# A nanobody against thiamine-phosphate synthase

The starting design is a 125-residue nanobody set against helices and loops of thiamine-phosphate synthase from an unclassified Candidatus Micrarchaeota archaeon. Nothing here is measured: every structure and every effect on binding is computed.

Target sequence: MSKKPMFKHAFYFISDSTITDICAIEQAKEACKNELFAFQYREKGKCMDEMIAGAKGIAAVCRKSKVPFIVNDSLEVALAVDAGGLHIGQTDVEYAIARKHLGNDKIIGVTANSVKDAEKAVALGADYIAAAPIFKTATKKDAGDAKGIAFARGVAEIAKGAGMPVVGIGGITLENAYSVLGAGVFTVCAISASLRDGRIKETVSRFNEIIKSK

Starting design: QVQLVESGGGLVQTGGSLRLSCAASGRISGVSALGWFRQAPGKEREFVSSIFRLVDVAFYANSVKGRFTISRDNAKNTVYLQMNSLKAEDTAVYYCAALEGPGLNPTSESKYNYWGQGTQVTVSS

A model of the two together, with the target as the first chain:
């Protein structure tokens, strides 16, 4: 009997303090006014003490809103604040360490940059796959070359048999989200598009309309 | 910008115990893990134990599980390695190391940014 939530067919929000003046906790407060697949805390410019302090506040917001709270990359931060889960890149060693210390009741999501990565994620027993990057993006400087809709479809087909949600990420906007969802992904994430005009609640609501129409 | 100073090494008989200390100074707020590595003569440096700075989660090499215990005192920015039931094969130079920034695998030598000078542990029969 897993304590993991059933994921909602709703937008996956990832915070970013480098492309907006809105601090991460206010991003969480605004995003959590909508249904979300999850909220991911992603912070690249703070020391460990500051990351944990910020994550504690955001975890409380997400808990109150019943939104899965996911920490990016840092097992220590996820453990310190009792996050709902952790998002990692792809290595067998990193997954094994994360699962051992988080236990079977926490969410572990993994990035797939190829169909082969998706096969590995299924074999490891990840809770979701982030198929990245779908389109060209400047938001994450080291995101690599755009992979396109065929890649999203391939990952979705591989995950289908395991019932594993796939999240499309990279260069997604309100204008192109429909095509990514049409490839069979469970939901989408759009860092830049969700933050660019400061209307987080409204923009997330617009993405949710698109996601629900599929 | 993190300095690490080990102490507590020495000569001990098989079955004995030693406690190593590592005092950290500098920009500690960026450190996620502190760890111990060792290098025996003619061998590559190997992982011994590590601990996250802000949560009480520790990691051990299989060869030392059950015999060594890592702990920390954050008020003193110091990490300790209690070494019990020492064996001849534990003879090595022990290095303290600090991992700066977020990380998933605090057992990997390549992730550690700062290193101490080392302290000699010699286990004799």
């Amino acid at each position: 009997m897993s304590k993991k939530p059933m994921f909602k067919h709703a937008f996956y929000f990832i915070s970013d303090s480098t492309i907006t003046d809105i601090c991460a906790i206010e991003q969480a407060k605004e995003a959590c006014k909508n249904e979300l697949f999850a909220f991911q805390y992603r912070e690249k410019g703070k020391c460990m003490d500051e990351m944990i302090a910020g994550a504690k506040g955001i975890a409380a917001v997400c808990r109150k809103s019943k939104v899965p709270f996911i920490v990016n990359d840092s097992l220590e931060v996820a453990l310190a604040v009792d996050a709902g889960g952790l998002h990692i890149g792809q290595t067998d060693v990193e997954y094994a360490i994360a699962r051992k210390h988080l236990g079977n009741d926490k969410i572990i999501g993994v990035t797939a940059n190829s169909v082969k990565d998706a096969e590995k994620a299924v074999a490891l027993g990840a809770d979701y796959i982030a198929a990245a990057p779908i389109f060209k993006t400047a938001t994450k400087k080291d995101a690599g070359d755009a992979k396109g809709i065929a890649f999203a479809r391939g990952v979705a087909e591989i995950a289908k048999g395991a019932g594993m949600p796939v999240v499309g990420i990279g260069g997604i906007t309100l204008e192109n989200a429909y095509s990514v969802l049409g490839a069979g992904v469970f939901t989408v994430c759009a860092i830049s598009a969700s933050l660019r005009d400061g209307r987080i609640k409204e923009t997330v609501s617009r993405f949710n309309e698109i996601i629900k129409s599929k | 910008q993190v300095q690490l100073v080990e102490s507590g090494g020495g000569l001990v008989q098989t079955g004995g115990s030693l406690r190593l200390s590592c005092a950290a100074s500098g920009r500690i707020s960026g450190v996620s893990a502190l760890g111990w590595f060792r290098q025996a003569p003619g061998k590559e440096r190997e992982f011994v134990s590590s601990i996250f700075r802000l949560v009480d989660v520790a990691f051990y090499a299989n060869s030392v599980k059950g015999r060594f215990t890592i702990s920390r005192d954050n008020a003193k920015n110091t990490v300790y390695l209690q070494m019990n039931s020492l064996k001849a094969e534990d003879t090595a130079v022990y290095y303290c190391a600090a991992l700066e920034g977020p990380g998933l695998n605090p057992t990997s030598e390549s992730k550690y940014n700062y290193w101490g000078q080392g302290t000699q542990v010699t286990v004799s029969s």

Numbering is sequential along each chain, with no antibody scheme. In the binder's first recognition loop, CDR1, Ser29 and Ser32 meet target Met48. CDR2 lies across the target helices bearing Asp49, Glu76 and His101, while CDR3 rests Leu104 against target Asp73, Ile88 and Glu94. Each variant is built on, and compared with, the best design so far, called the template.

## Around target Met48

The first variant carries Leu54Tyr and Thr107Met. Binder Leu54 touches target Met48, Asp49 and Ile52 and hydrogen-bonds through its backbone to Glu76; binder Thr107 has no lasting contact. The predicted grip on the target tightens, and this variant becomes the template.

Tyr54 keeps those contacts, leans on Glu76 and adds a hydrogen bond to Asp49, while Met107 reaches target Ile97. Binder Arg53 loses its salt bridge to Asp49. The added packing and hydrogen bond may outweigh that loss, though neither swap can be credited alone.

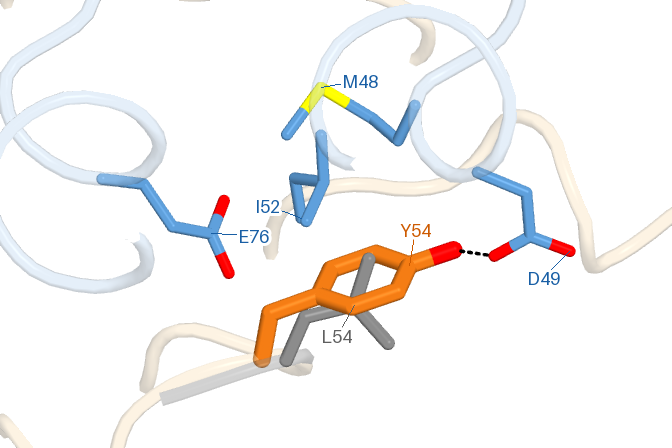
Leu54Tyr, with the old side chain in gray, the new in orange, and target Met48, Asp49, Ile52 and Glu76 in blue. Only one of the repeated predictions is pictured each time, with dashes for its possible hydrogen bonds; the text goes by what most predictions agree on, which may be fewer bonds.

Gly30His replaces a CDR1 glycine that only grazes target Cys47 and Met48. The swap is expected to improve binding and joins the template. His30 lies against target Lys46 and Cys47 and hydrogen-bonds to the backbone of Gly45 and Cys47. A polar ring probably suits this loop by offering both surface and a partner for its backbone groups.

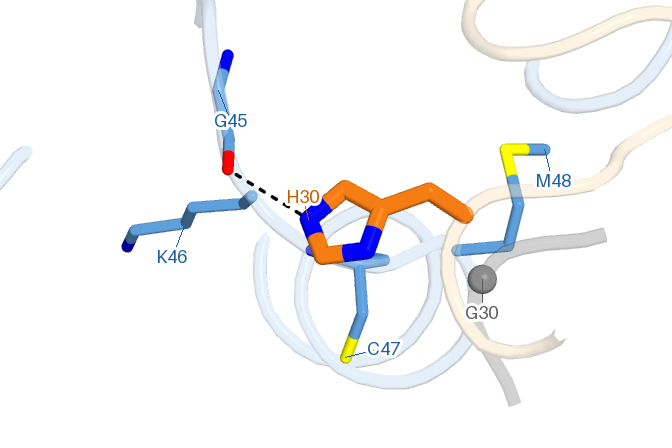
Gly30His beside target Gly45, Lys46, Cys47 and Met48.

## The flanking loops and the CDR2 face

Leu104Ile and Asn105Pro alter CDR3, where the template's leucine touches target Leu75, Ile88 and Glu94 and its asparagine touches Ile97. With both swaps, the complex is predicted to form less readily. Ile104 trades Ile88 for Ile97, Pro105 finds no regular partner, and binder Met107 leaves Ile97. Together, the two conformationally restricted residues may seat this version of the loop less well.

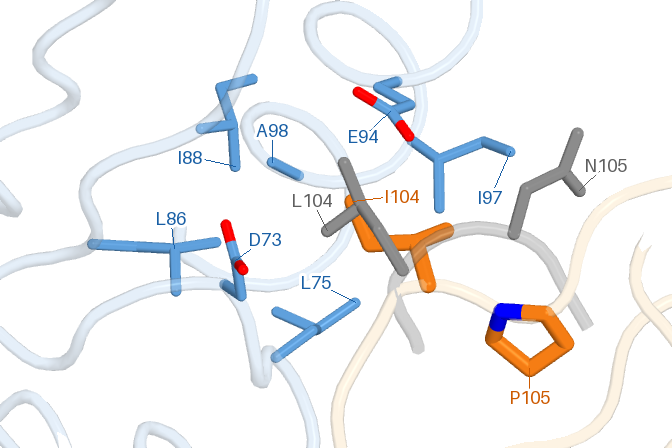
Leu104Ile and Asn105Pro near target Leu75, Ile88, Glu94 and Ile97.

Ser29Asn comes with Tyr54Ala. Binder Ser29 shares a backbone hydrogen bond with target Met48, and Tyr54 covers target Met48, Asp49, Ile52 and Glu76. Calculations indicate that the pair disfavors complex formation. Asn29 keeps the backbone bond and adds contact with target Cys47 and Asp49, but Ala54 holds only Glu76. Losing the ring's packing is the likely cost, even though the Arg53 salt bridge returns.

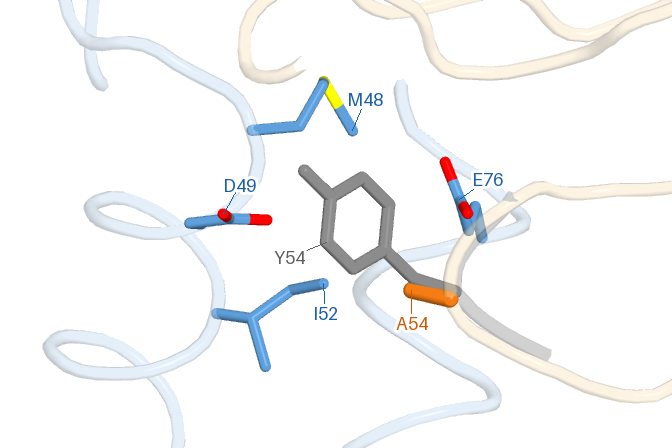
Tyr54Ala facing target Met48, Asp49, Ile52 and Glu76.

Phe52Tyr and Phe59Leu change two CDR2 rings, the first resting on target Leu75 and Glu76, the second on His101. Swapping them in leaves the nanobody a weaker predicted binder. Tyr52 retains only Glu76, and Leu59 touches target Ile97 instead of His101. The phenylalanines may fit better because one offers Leu75 a wholly nonpolar ring and the other has the reach for His101.

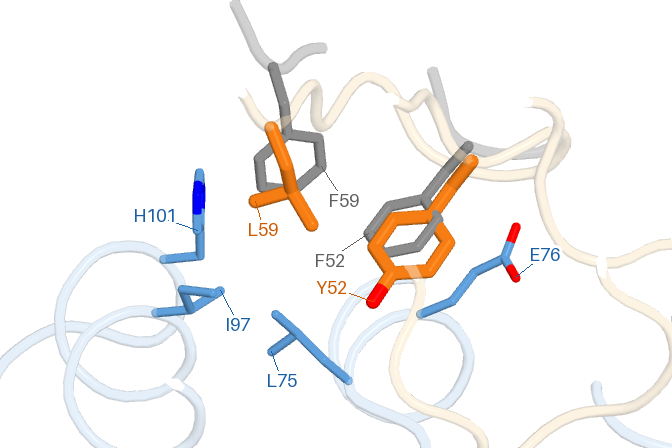
Phe52Tyr and Phe59Leu with target Leu75, Glu76, Ile97 and His101.

Tyr54Leu restores the original residue against target Met48, Asp49 and Ile52, while Leu104Asp replaces the side chain touching Leu75, Ile88 and Glu94. Under this variant, the modelled interaction is disfavored. Leu54 keeps its backbone bond to target Glu76 but stops packing against it. Asp104 gains a backbone hydrogen bond with target Val93, yet loses the leucine's contacts and sits near Glu76. Repulsion between the two acids plausibly adds to the lost packing.

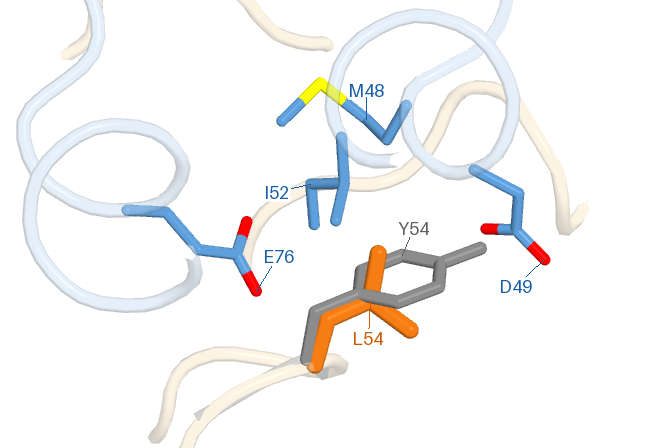
Tyr54Leu next to target Met48, Asp49, Ile52 and Glu76.

Ser29Met lengthens a residue that holds target Met48 backbone to backbone. The computed grip neither tightens nor loosens appreciably, so the template keeps serine. Met29 preserves the bond and adds contact with target Cys47, suggesting that this position contributes mainly through its backbone.

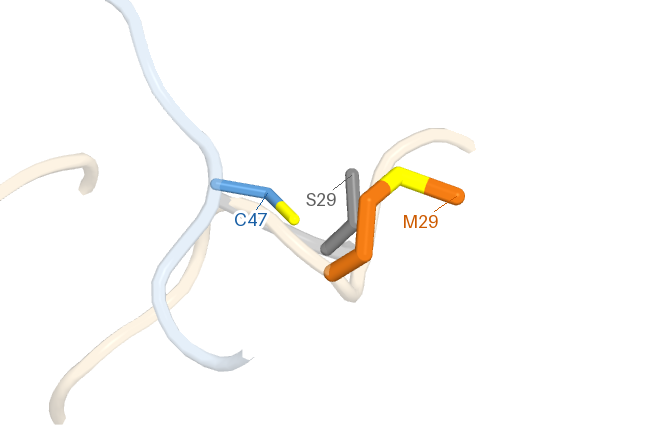
Ser29Met alongside target Cys47.

## CDR3 and the surface around target Glu94

Gly103Arg, Leu104Ile and Ser110Trp come together. Binder Gly103 skims target Asp73, Ser74 and Leu75; Leu104 rests on target Leu75, Ile88 and Glu94; Ser110 has no regular partner. The combination is expected to weaken binding.

Arg103 still only skims the surface, and Trp110 stays unengaged. Ile104 loses Leu75 but adds target Asp73, Ser74 and Leu86. These contacts do not readily explain the decline.

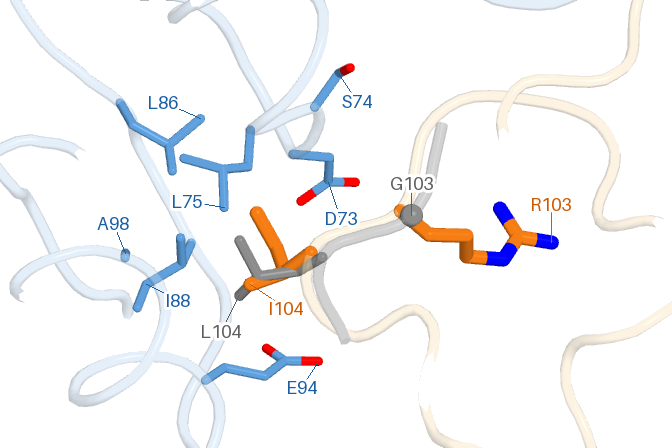
Leu104Ile and Gly103Arg near target Asp73, Ser74, Leu75, Leu86, Ile88 and Glu94.

The next variant combines Val55Ile, Leu104Phe and Lys111Asn. Binder Val55 touches target Leu79 and Ala80, Leu104 has its Leu75, Ile88 and Glu94 contacts, and Lys111 brushes target Glu94. With these swaps, the complex is predicted to form far less readily. Ile55 adds target Glu76, but neither Phe104 nor Asn111 holds a contact. The ring may not fit where leucine does, and isoleucine may crowd the helix.

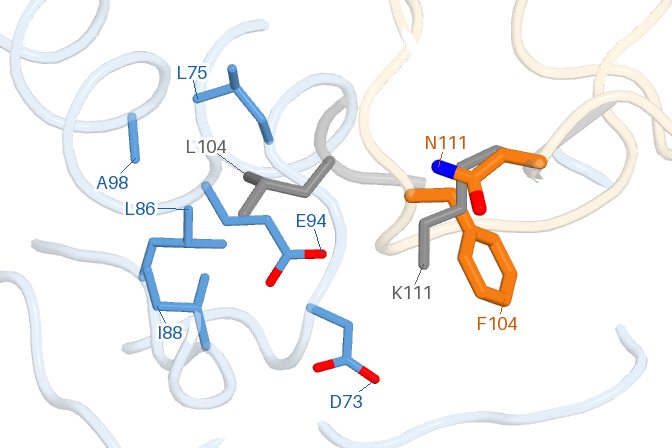
Leu104Phe and Lys111Asn with target Leu75, Ile88 and Glu94.

Val55Ile is then paired with Asn105Asp. The valine lies on target Leu79 and Ala80, the asparagine on Ile97. Calculations indicate that this pair strongly disfavors complex formation. Ile55 again reaches target Glu76, Asp105 only grazes Val93 and Ile97, and binder Leu104 loses its packing. An acid may be unwelcome beside this acidic stretch of the target. Both variants with Ile55 fall steeply, which makes it suspect without isolating it.

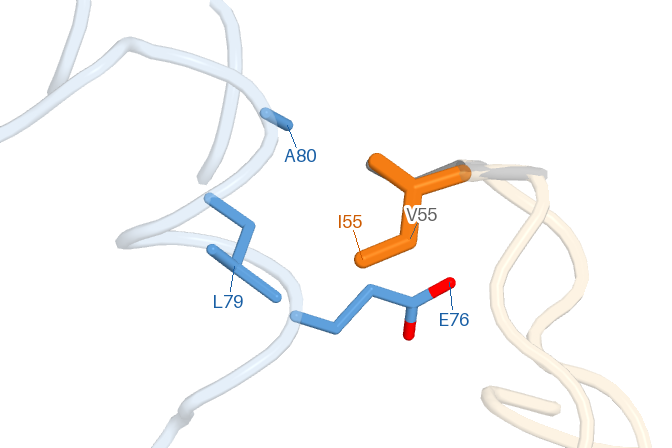
Val55Ile against target Glu76, Leu79 and Ala80.

Ser29Ile, His30Tyr and Leu104Met span two loops. The serine bonds to target Met48, the histidine engages Gly45 through Cys47, and the leucine touches Leu75, Ile88 and Glu94. Swapping in all three leaves an about equally good predicted binder, and the template stands.

Ile29 keeps the backbone bond and touches Cys47. Tyr30 packs as histidine does but lacks its hydrogen bonds, while flexible Met104 adds target Asp73, Ser74 and Leu86. Gains and losses may cancel, or each may be small.

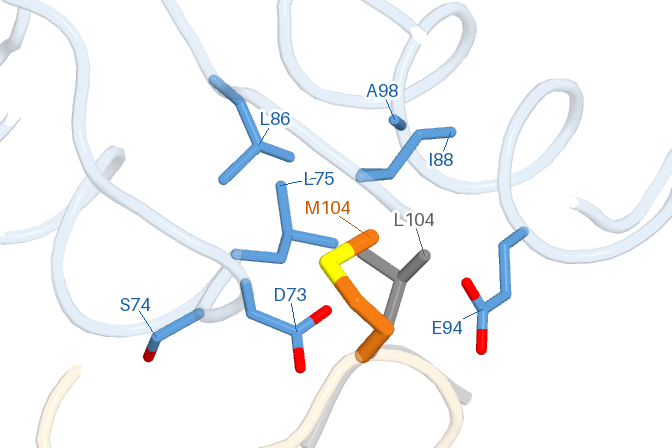
Leu104Met among target Asp73, Ser74, Leu75, Leu86, Ile88 and Glu94.

Leu99Gly, Pro102Gly and Asn105Pro all fall in CDR3. Binder Leu99 has no lasting contact, Pro102 touches target Ser74, and Asn105 touches target Ile97. Under this variant, the modelled interaction is favored, and all three swaps enter the template.

Gly102 only brushes Ser74, and Pro105 settles on target Asp92 and Val93. Binder Gly103 gains a backbone hydrogen bond with Val93, Ser32 bonds to target Glu76, and Leu104 gives up its packing. Pro105 found no partner alongside Ile104, so its value appears to depend on its neighbors. The new glycines may let the loop bend into a shape that proline then steadies.

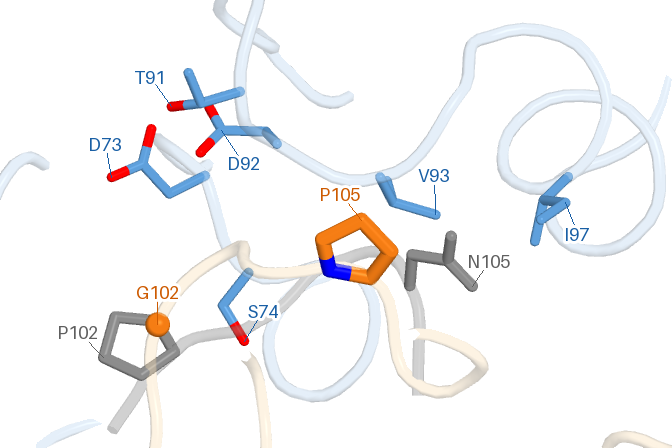
Asn105Pro and Pro102Gly near target Ser74, Asp92, Val93 and Ile97.

## The helices bearing target Met48, Glu76 and His101

Ser32Arg replaces a small CDR1 residue that touches target Met48 and hydrogen-bonds to Glu76. The predicted grip loosens sharply. Arg32 lies on target Met48 and Met51, with no bond to Glu76 despite their opposite charges. CDR3 also loses its hold on target Asp92 and Val93, suggesting that the long side chain disturbs the binder's seating.

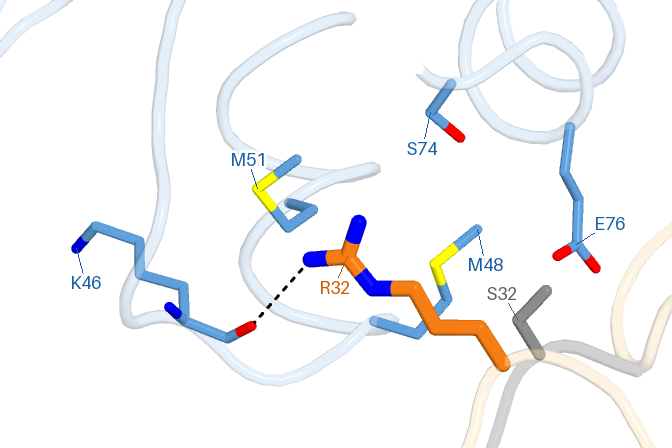
Ser32Arg with target Lys46, Met48, Met51, Ser74 and Glu76.

Ser29Phe, Val57Phe and Phe59Ile follow. The serine meets target Cys47 and Met48, while binder Val57 and Phe59 both touch target His101. The combination is expected to weaken binding greatly. The model cannot place this binder reliably, so there are no new contacts to interpret and no single swap to blame.

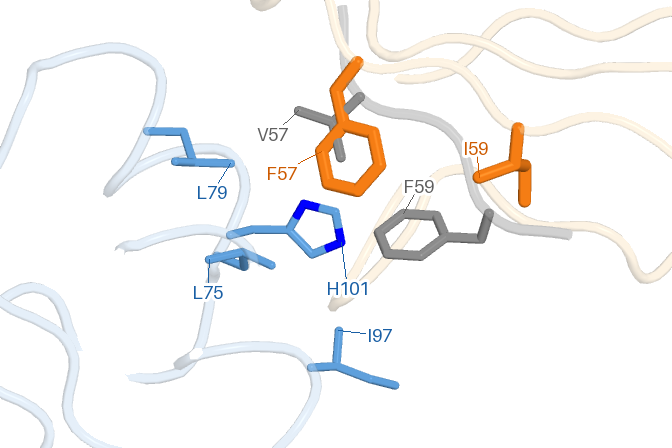
Val57Phe and Phe59Ile with target Leu75, Leu79, Ile97 and His101.

Ser32His puts a ring in place of the serine between target Met48 and Glu76. If the binder takes this swap, its complex is predicted to form far less readily. His32 keeps Met48 but loses the Glu76 bond, and CDR3 again releases target Asp92 and Val93. Since arginine behaves similarly, the site probably needs a small hydrogen-bond donor.

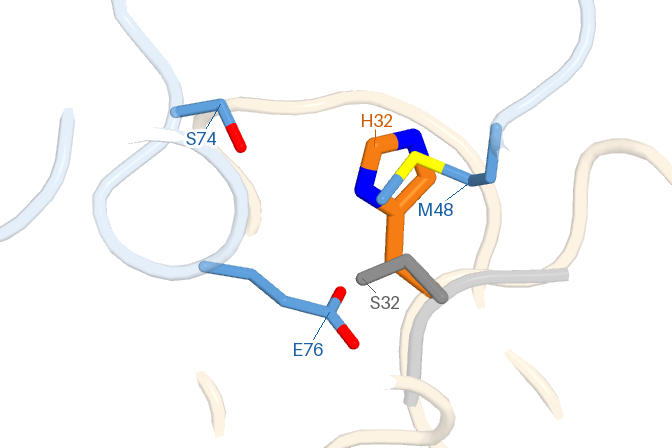
Ser32His beside target Met48, Ser74 and Glu76.

## The whole interface

The best design carries Gly30His, Leu54Tyr, Leu99Gly, Pro102Gly, Asn105Pro and Thr107Met. Its predicted binding is far better than that of the starting design, and its interface is modelled with confidence.

Final design: QVQLVESGGGLVQTGGSLRLSCAASGRISHVSALGWFRQAPGKEREFVSSIFRYVDVAFYANSVKGRFTISRDNAKNTVYLQMNSLKAEDTAVYYCAAGEGGGLPPMSESKYNYWGQGTQVTVSS

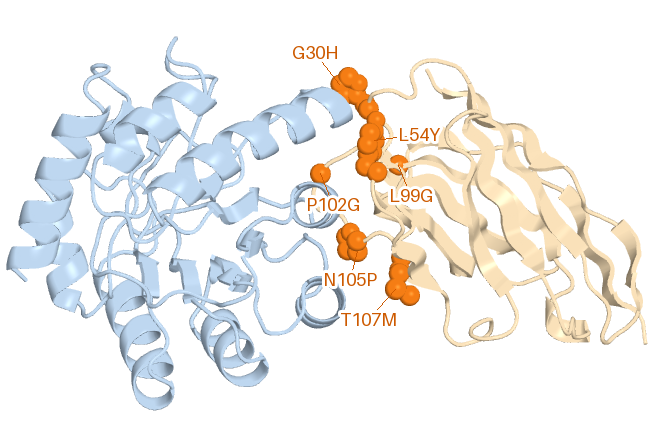
The final complex, with the target pale blue, the binder pale orange, and side chains that differ from the start as orange spheres.

In CDR1, the predictions favor histidine at binder position 30 against target Lys46 and Cys47, although its hydrogen bonds do not persist in the final model, and a small serine at 32 for target Glu76. Position 29 bonds through its backbone and tolerates methionine.

In CDR2, they favor tyrosine at 54, spanning target Met48, Asp49, Ile52 and Glu76. Around it, binder Arg53 offers its backbone to Glu76, and nonpolar Phe52, Val55, Val57 and Phe59 cover the helices. In CDR3, they favor glycines at 99 and 102 together with proline at 105, an arrangement that brings Gly103 and Pro105 onto the target's Asp92 and Val93 loop.

The clearest thing to avoid is bulk at position 32. Evidence from combined swaps also argues against shrinking 54, isoleucine at 55, replacing the phenylalanines at 52 and 59, isoleucine or phenylalanine at 104, and aspartate at 104 or 105.